Student: The target is a cupin domain-containing protein from Halobacteria: MSDEPNEAREPRESHTSRIVRPADDWTGESDDGSRWKRLAQLAGGDRLGCTLEELLPGHDPLPYHYHTANEEAMYVLDGRGTLRTPAGEAEVRAGDYVSFPVGEDGAHTVENASQTPLRYLAVSTMIEPDVVVYPDEETLCVNVGAAPGRPRGEFTLRKSFSMRDGSDV

The starting nanobody, numbered sequentially: EVQLVESGGGVVQPGGSLRLSCAASGSDGVVSTMAWYRQAPGKQRELVALIKSNGTTESADSVKGRFTISRVNAKDTVYLQMNSLRPEDTALYYCYMKFAYWHESDDYWGQGTLVTVSS

Folding the sequences together gives this model.
């Protein structure tokens, strides 16, 4: 039996809401004003990554890469982008869906070479450990405690290796 | 822990040339932007030149035509070729690298290498 006063308190929200709305704050922003909102993480997702990306014209893109454990995809909401894959370069635009499978065939980078913002959803699995391979840099990066769509935390283990090292077998 | 190590500074006469280099060790990602900054005595640190991962470069107006930035991605190394040096270029030159992974980045600075242009 409780005799608590009826003092009004705002309803306690769980640490994670199931709904992320357009007016909710962006998760992060780069120097050039490009920004992202980690939709799945904010809504409590832990196996399916989904990040809303807004890349301004001329934003320095994430380098060309592929994953060894995670499949990625993008769905373009607005604007135009230049996509590089093993098949070459292609323009992507609103309504386009692109799959980036595990392995070399899924290598990609997207840049905004247009004059308007590019907005898209970056979708992924969130499997750990994962190795990200950067073919242009001949570098690989082992990740534990982070995945596409989940930010690096205080317990993340990340280590990069040169693929040009003569001892890489 | 990432460390940036500069080299190539020194004393040179006006009109001379120097080549600065900077390499990262202990990297835990891939470098998106590499740059050189400088700070002369009594002045604020200023950008000299940068080079993005896609090869795009930018330079301060005061060094255009004289300084060239370049990078070797496989070695996480950036260079600054400085030609036609002037006394006004005397400064401590800092290497800068932005390491990118996913949508996060970490910024790293070198300790600086001194360039002195005098007779």
């Amino acid at each position: 039996m409780s005799d608590e006063p009826n003092e009004a308190r705002e309803p306690r929200e769980s640490h994670t809401s199931r709904i992320v709305r357009p007016a909710d704050d962006w998760t992060g922003e780069s120097d050039d004003g490009s920004r992202w909102k980690r939709l799945a993480q904010l809504a409590g997702g832990d196996r399916l990554g989904c990040t809303l990306e807004e890349l301004l014209p001329g934003h320095d893109p994430l380098p060309y890469h592929y994953h060894t454990a995670n499949e990625e995809a993008m769905y373009v909401l607005d604007g135009r982008g230049t996509l590089r894959t093993p098949a070459g370069e292609a323009e992507v635009r609103a309504g386009d869906y692109v799959s980036f499978p595990v392995g070399e065939d899924g290598a990609h980078t997207v840049e905004n070479a247009s004059q308007t913002p590019l907005r898209y959803l970056a979708v992924s699995t969130m499997i750990e450990p994962d190795v990200v391979v950067y073919p242009d840099e001949e570098t690989l990066c082992v990740n534990v405690g982070a995945a596409p769509g989940r930010p690096r935390g205080e317990f993340t283990l990340r280590k990069s290796f040169s693929m040009r090292d003569g001892s890489d077998v | 822990e990432v460390q940036l190590v500069e080299s190539g500074g020194g004393v040179v006469q006006p009109g001379g040339s120097l080549r600065l280099s900077c390499a990262a060790s202990g990297s835990d990602g891939v470098v998106s932007t590499m740059a050189w900054y400088r700070q002369a005595p009594g002045k604020q640190r200023e950008l000299v030149a940068l080079i993005k991962s896609n090869g795009t470069t930018e330079s301060a107006d005061s060094v255009k035509g004289r300084f060239t930035i370049s990078r070797v991605n496989a070695k996480d190394t950036v260079y600054l070729q400085m030609n036609s040096l002037r006394p006004e270029d005397t400064a401590l030159y800092y290497c800068y690298m932005k390491f990118a992974y996913w949508h996060e980045s970490d910024d790293y600075w070198g300790q600086g290498t001194l360039v002195t242009v005098s007779s």

Tutor: All structures and binding effects here are computed, not measured.

Student: Is T33I/H103F likely to gain or lose affinity? Binder T33 hydrogen-bonds to target D60, while H103 rests against target W36 and hydrogen-bonds to E53.

Tutor: Likely to lose it. No reliable pose emerges. Neither replacement can make those hydrogen bonds, though either could be responsible.

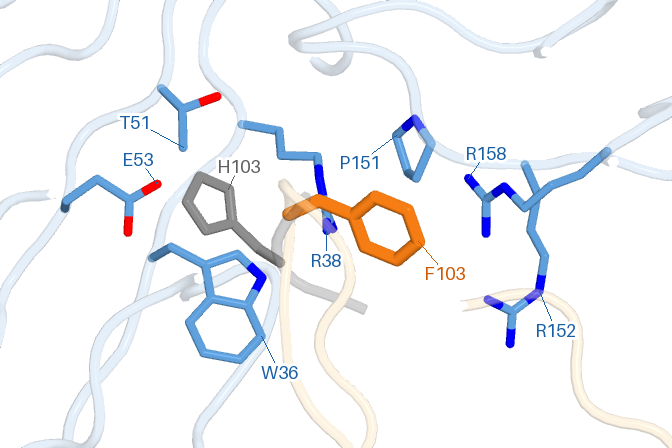
H103F near target W36 and E53, with old side chains gray, new ones orange and target residues blue. These views use one predicted model apiece and draw its polar contacts as dashes; the text goes by what most predictions agree on, which may be fewer bonds.

Student: Would D28M/K52E tighten or loosen the grip? In CDR1, D28 salt-bridges to target R152 and touches R158; in CDR2, K52 lies against target D60.

Tutor: Neither, likely, so the parent stays. M28 only grazes the target, and E52 brings negative charge near D60. The binder shifts and its S53 hydrogen-bonds to target E137, perhaps compensating.

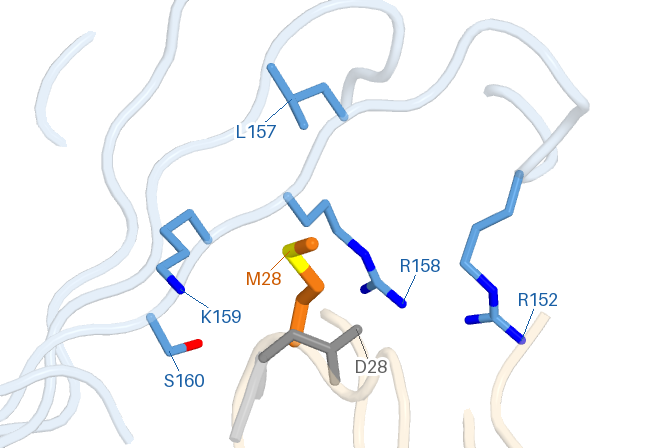
D28M near target R152 and R158.

Student: With Y101T/W102S in CDR3, should we expect improvement? Y101 contacts target R152 and R158; W102 lies against target H67, V132 and P148, among others.

Tutor: No, expect a decline. The pose shifts, leaving T101 with faint contacts and S102 against target H65. Losing both rings together probably costs too much packing.

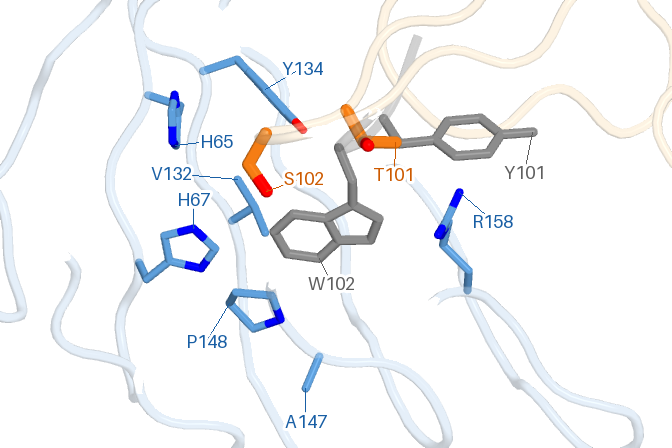
Y101T/W102S near target H67, V132 and R158.

Student: Does K52E/S53Y sacrifice binding strength? K52 touches target D60, and S53 has no consistent partner.

Tutor: Yes, predicted strength falls, with no dependable pose. E52 was tolerated earlier, when S53 found a hydrogen bond, so tyrosine's bulk or the combination may be the trouble.

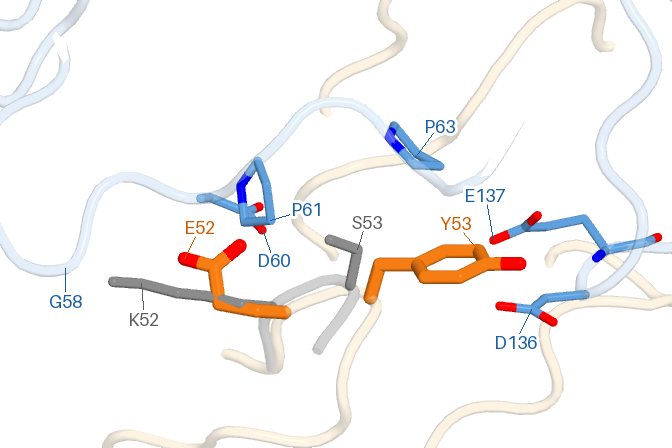
K52E/S53Y overlaid on the parent's pose, near target D60 and E137.

Student: Is S27R likely to gain or lose affinity? S27 just brushes target S160.

Tutor: Likely neither; the parent stays. R27 hydrogen-bonds to target T139 and leans on S160, but binder K52 leaves target D60, possibly cancelling the benefit.

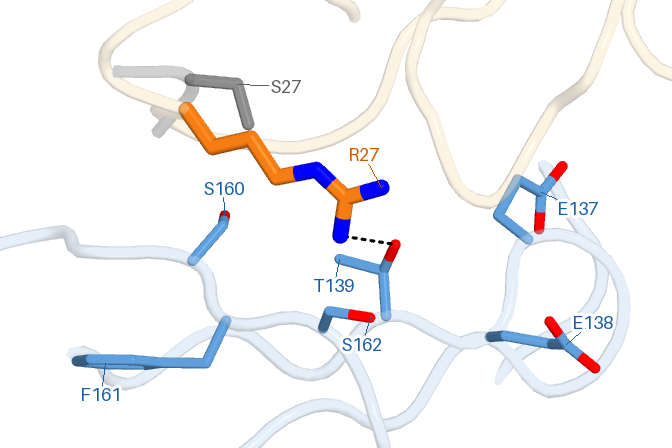
S27R near target T139 and S160.

Student: Would K52G, removing the side chain beside target D60, tighten or loosen the grip?

Tutor: Loosen it, the predictions say, and no convincing pose remains. Since glutamate can be tolerated here, a substantial side chain may matter beyond its charge.

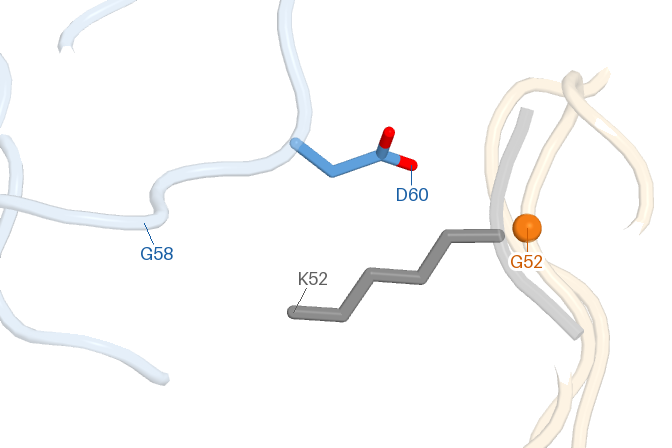
K52G near target G58 and D60.

Student: If we introduced K52R/N54G, should we expect improvement? K52 touches target D60, and N54 skims target E111.

Tutor: Yes, improvement is expected, and this becomes the parent. R52 salt-bridges to D60, G54 grazes target D136 and E137, and binder S53 settles against target P63. Arginine's broad charged tip plausibly suits the acidic loop, but glycine may contribute too.

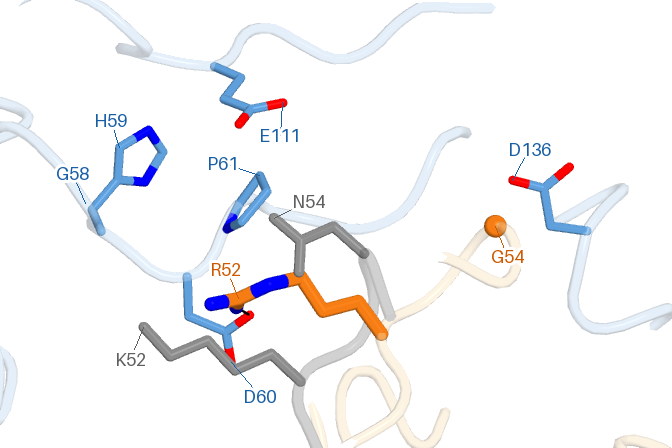
K52R/N54G near target D60, E111 and D136.

Student: Does G54R/Y101R sacrifice strength? G54 hardly reaches target D136 and E137; Y101 lies against target R152 and hydrogen-bonds to R158.

Tutor: Yes, a loss is predicted. R54 salt-bridges to target E111, but R101 puts positive charge beside R158, and the shifted binder loses T33's bond to target D60. Repulsion may outweigh the new bridge.

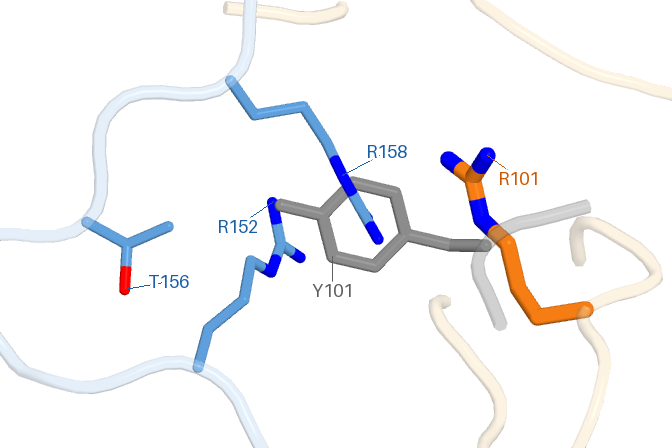
Y101R near target R152 and R158.

Student: Is S53D/E104Q likely to gain or lose affinity? S53 touches target P63 and hydrogen-bonds to E137; E104 salt-bridges to target R38.

Tutor: Likely to lose a great deal, with no trustworthy pose. Aspartate could repel E137, while glutamine gives up the charge pairing with R38. Their effects can't be separated.

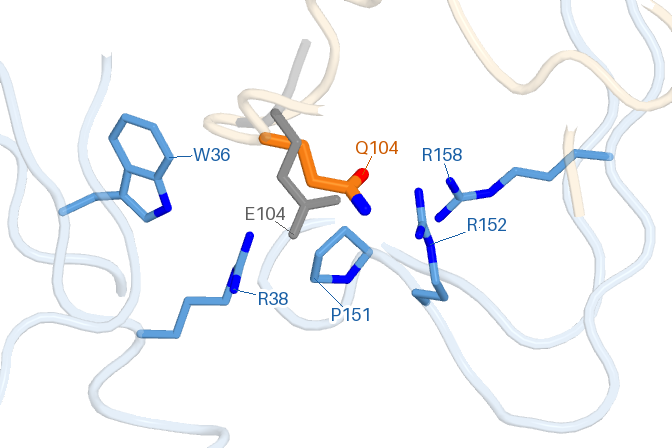
E104Q near target R38, R152 and R158.

Student: Would A100K tighten or loosen the grip? A100, in CDR3, sits against target P63.

Tutor: Tighten it, by prediction, making a new parent. K100 salt-bridges to target D60 and hydrogen-bonds to its backbone. The pose shifts: binder T33 and R52 lose their bonds to D60, while CDR1 gains backbone bonds to target R158 and S160. Lysine's reach and charge probably suit D60.

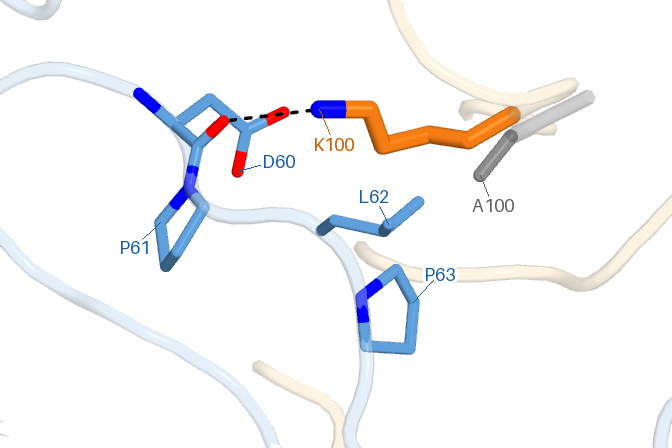
A100K near target D60 and P63.

Student: With V30P/W102G, should we expect improvement? V30 rests on target P63, Y134 and E137; W102 spreads across a patch including target L62, H67 and V132.

Tutor: Yes, improvement is expected, and both changes carry forward. P30 keeps valine's partners, while G102 merely brushes L62. In the shifted pose, binder S32 and T33 hydrogen-bond to target D60, though D28 loses its bridge to target R152. Proline may stiffen CDR1, or glycine may let the binder reseat.

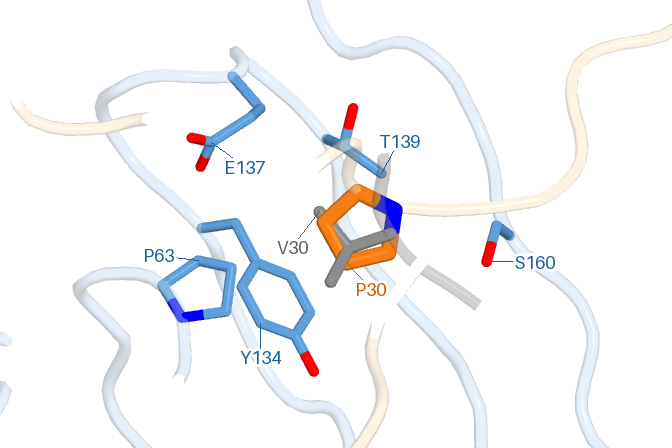
V30P near target P63, Y134 and E137.

Student: Does D28T sacrifice strength? D28 now has a backbone hydrogen bond with target S160.

Tutor: No, predicted strength is preserved, and the parent stays. T28 only skims S160 and its neighbours. With the salt bridge already gone, aspartate's charge seems dispensable.

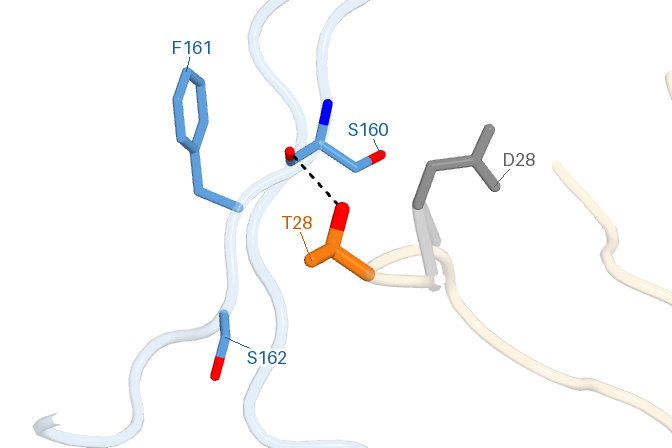
D28T near target S160 and F161, with the parent overlaid on the new pose.

Student: Is S32M likely to gain or lose affinity? Binder S32 hydrogen-bonds to target D60 and touches P63.

Tutor: Likely neither, so we keep the parent. M32 lies along target P61, L62 and P63, but the binder shifts and its T33 and R52 lose their bonds to D60. Nonpolar contact apparently offsets the polar losses.

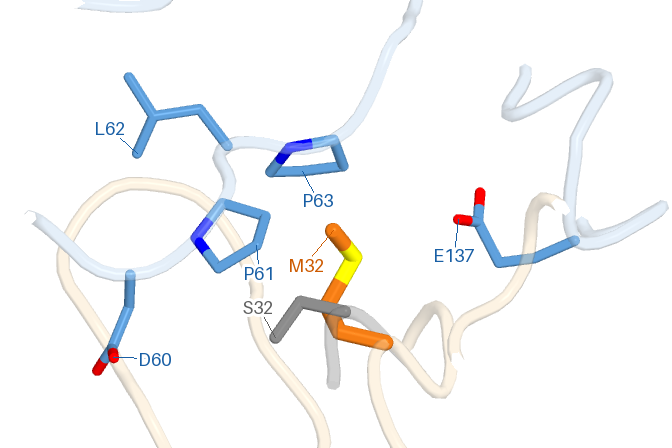
S32M near target D60, P61, L62 and P63.

Student: Would S27G/D28T tighten or loosen the grip? S27 has no lasting partner, and D28 has that backbone bond with target S160.

Tutor: A tighter grip is predicted, so this becomes the parent. G27 has no regular contact either, but T28 now nestles against target S160 and F161. Since D28T alone made little difference, glycine's flexibility may help threonine settle.

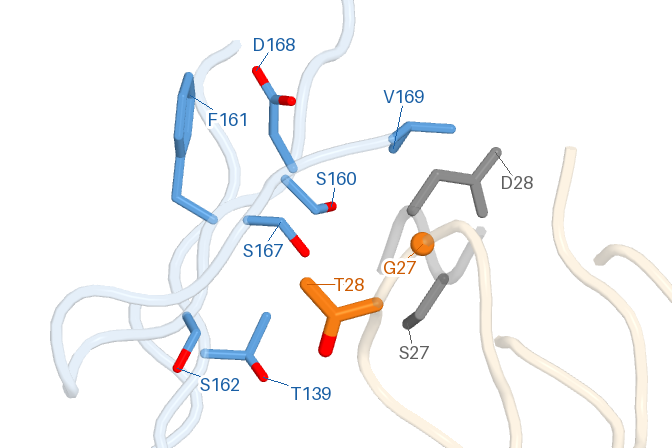
S27G/D28T near target S160 and F161.

Student: If we introduced G29S, should we expect improvement? G29 lightly touches target E137, T139 and S160.

Tutor: No, expect a decline. S29 adds little contact, binder T28 leaves target S160, and binder D106 loses its salt bridge to target R158. The loop may need glycine's backbone freedom.

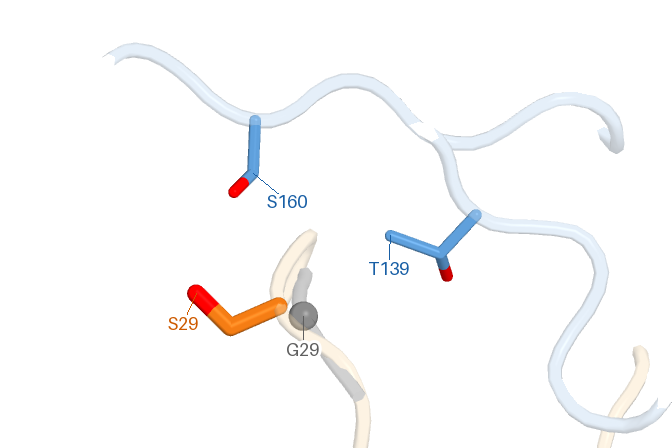
G29S near target T139 and S160.

Student: Which design comes out best?

Tutor: The one carrying S27G/D28T/V30P/K52R/N54G/A100K/W102G, predicted to bind far better than the start, with a confidently modelled interface: EVQLVESGGGVVQPGGSLRLSCAASGGTGPVSTMAWYRQAPGKQRELVALIRSGGTTESADSVKGRFTISRVNAKDTVYLQMNSLRPEDTALYYCYMKFKYGHESDDYWGQGTLVTVSS

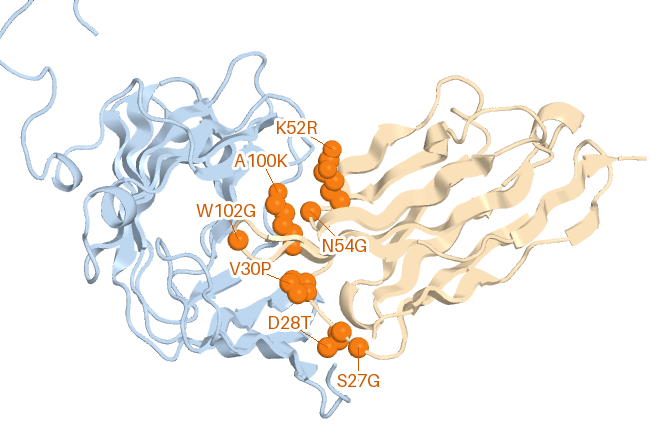
The final complex, target pale blue and binder pale orange, with side chains that differ from the start as orange spheres.

Student: What does this target want from a binder?

Tutor: The predictions favor hydrogen-bond donors and long positive side chains around the target's D60 loop, supplied by binder S32, T33, R52 and K100. The target's basic patch suits acids: binder E104 pairs with R152 and R158, and D106 with R158.

They also favor compact residues in CDR1, with P30 against target P63 and Y134, T28 against target S160 and F161, and glycines at 27 and 29. In CDR3, Y101 offers a ring to target C141 and R158, and H103 a polar ring to target W36 and E53. Tryptophan at 102 is dispensable, at least alongside P30.

Avoid glycine at binder position 52 and serine at 29. Be wary of positive or small residues at 101, bulky or acidic ones at 53, and removing the polar bonds of 33, 103 or 104, though these warnings all come from paired changes.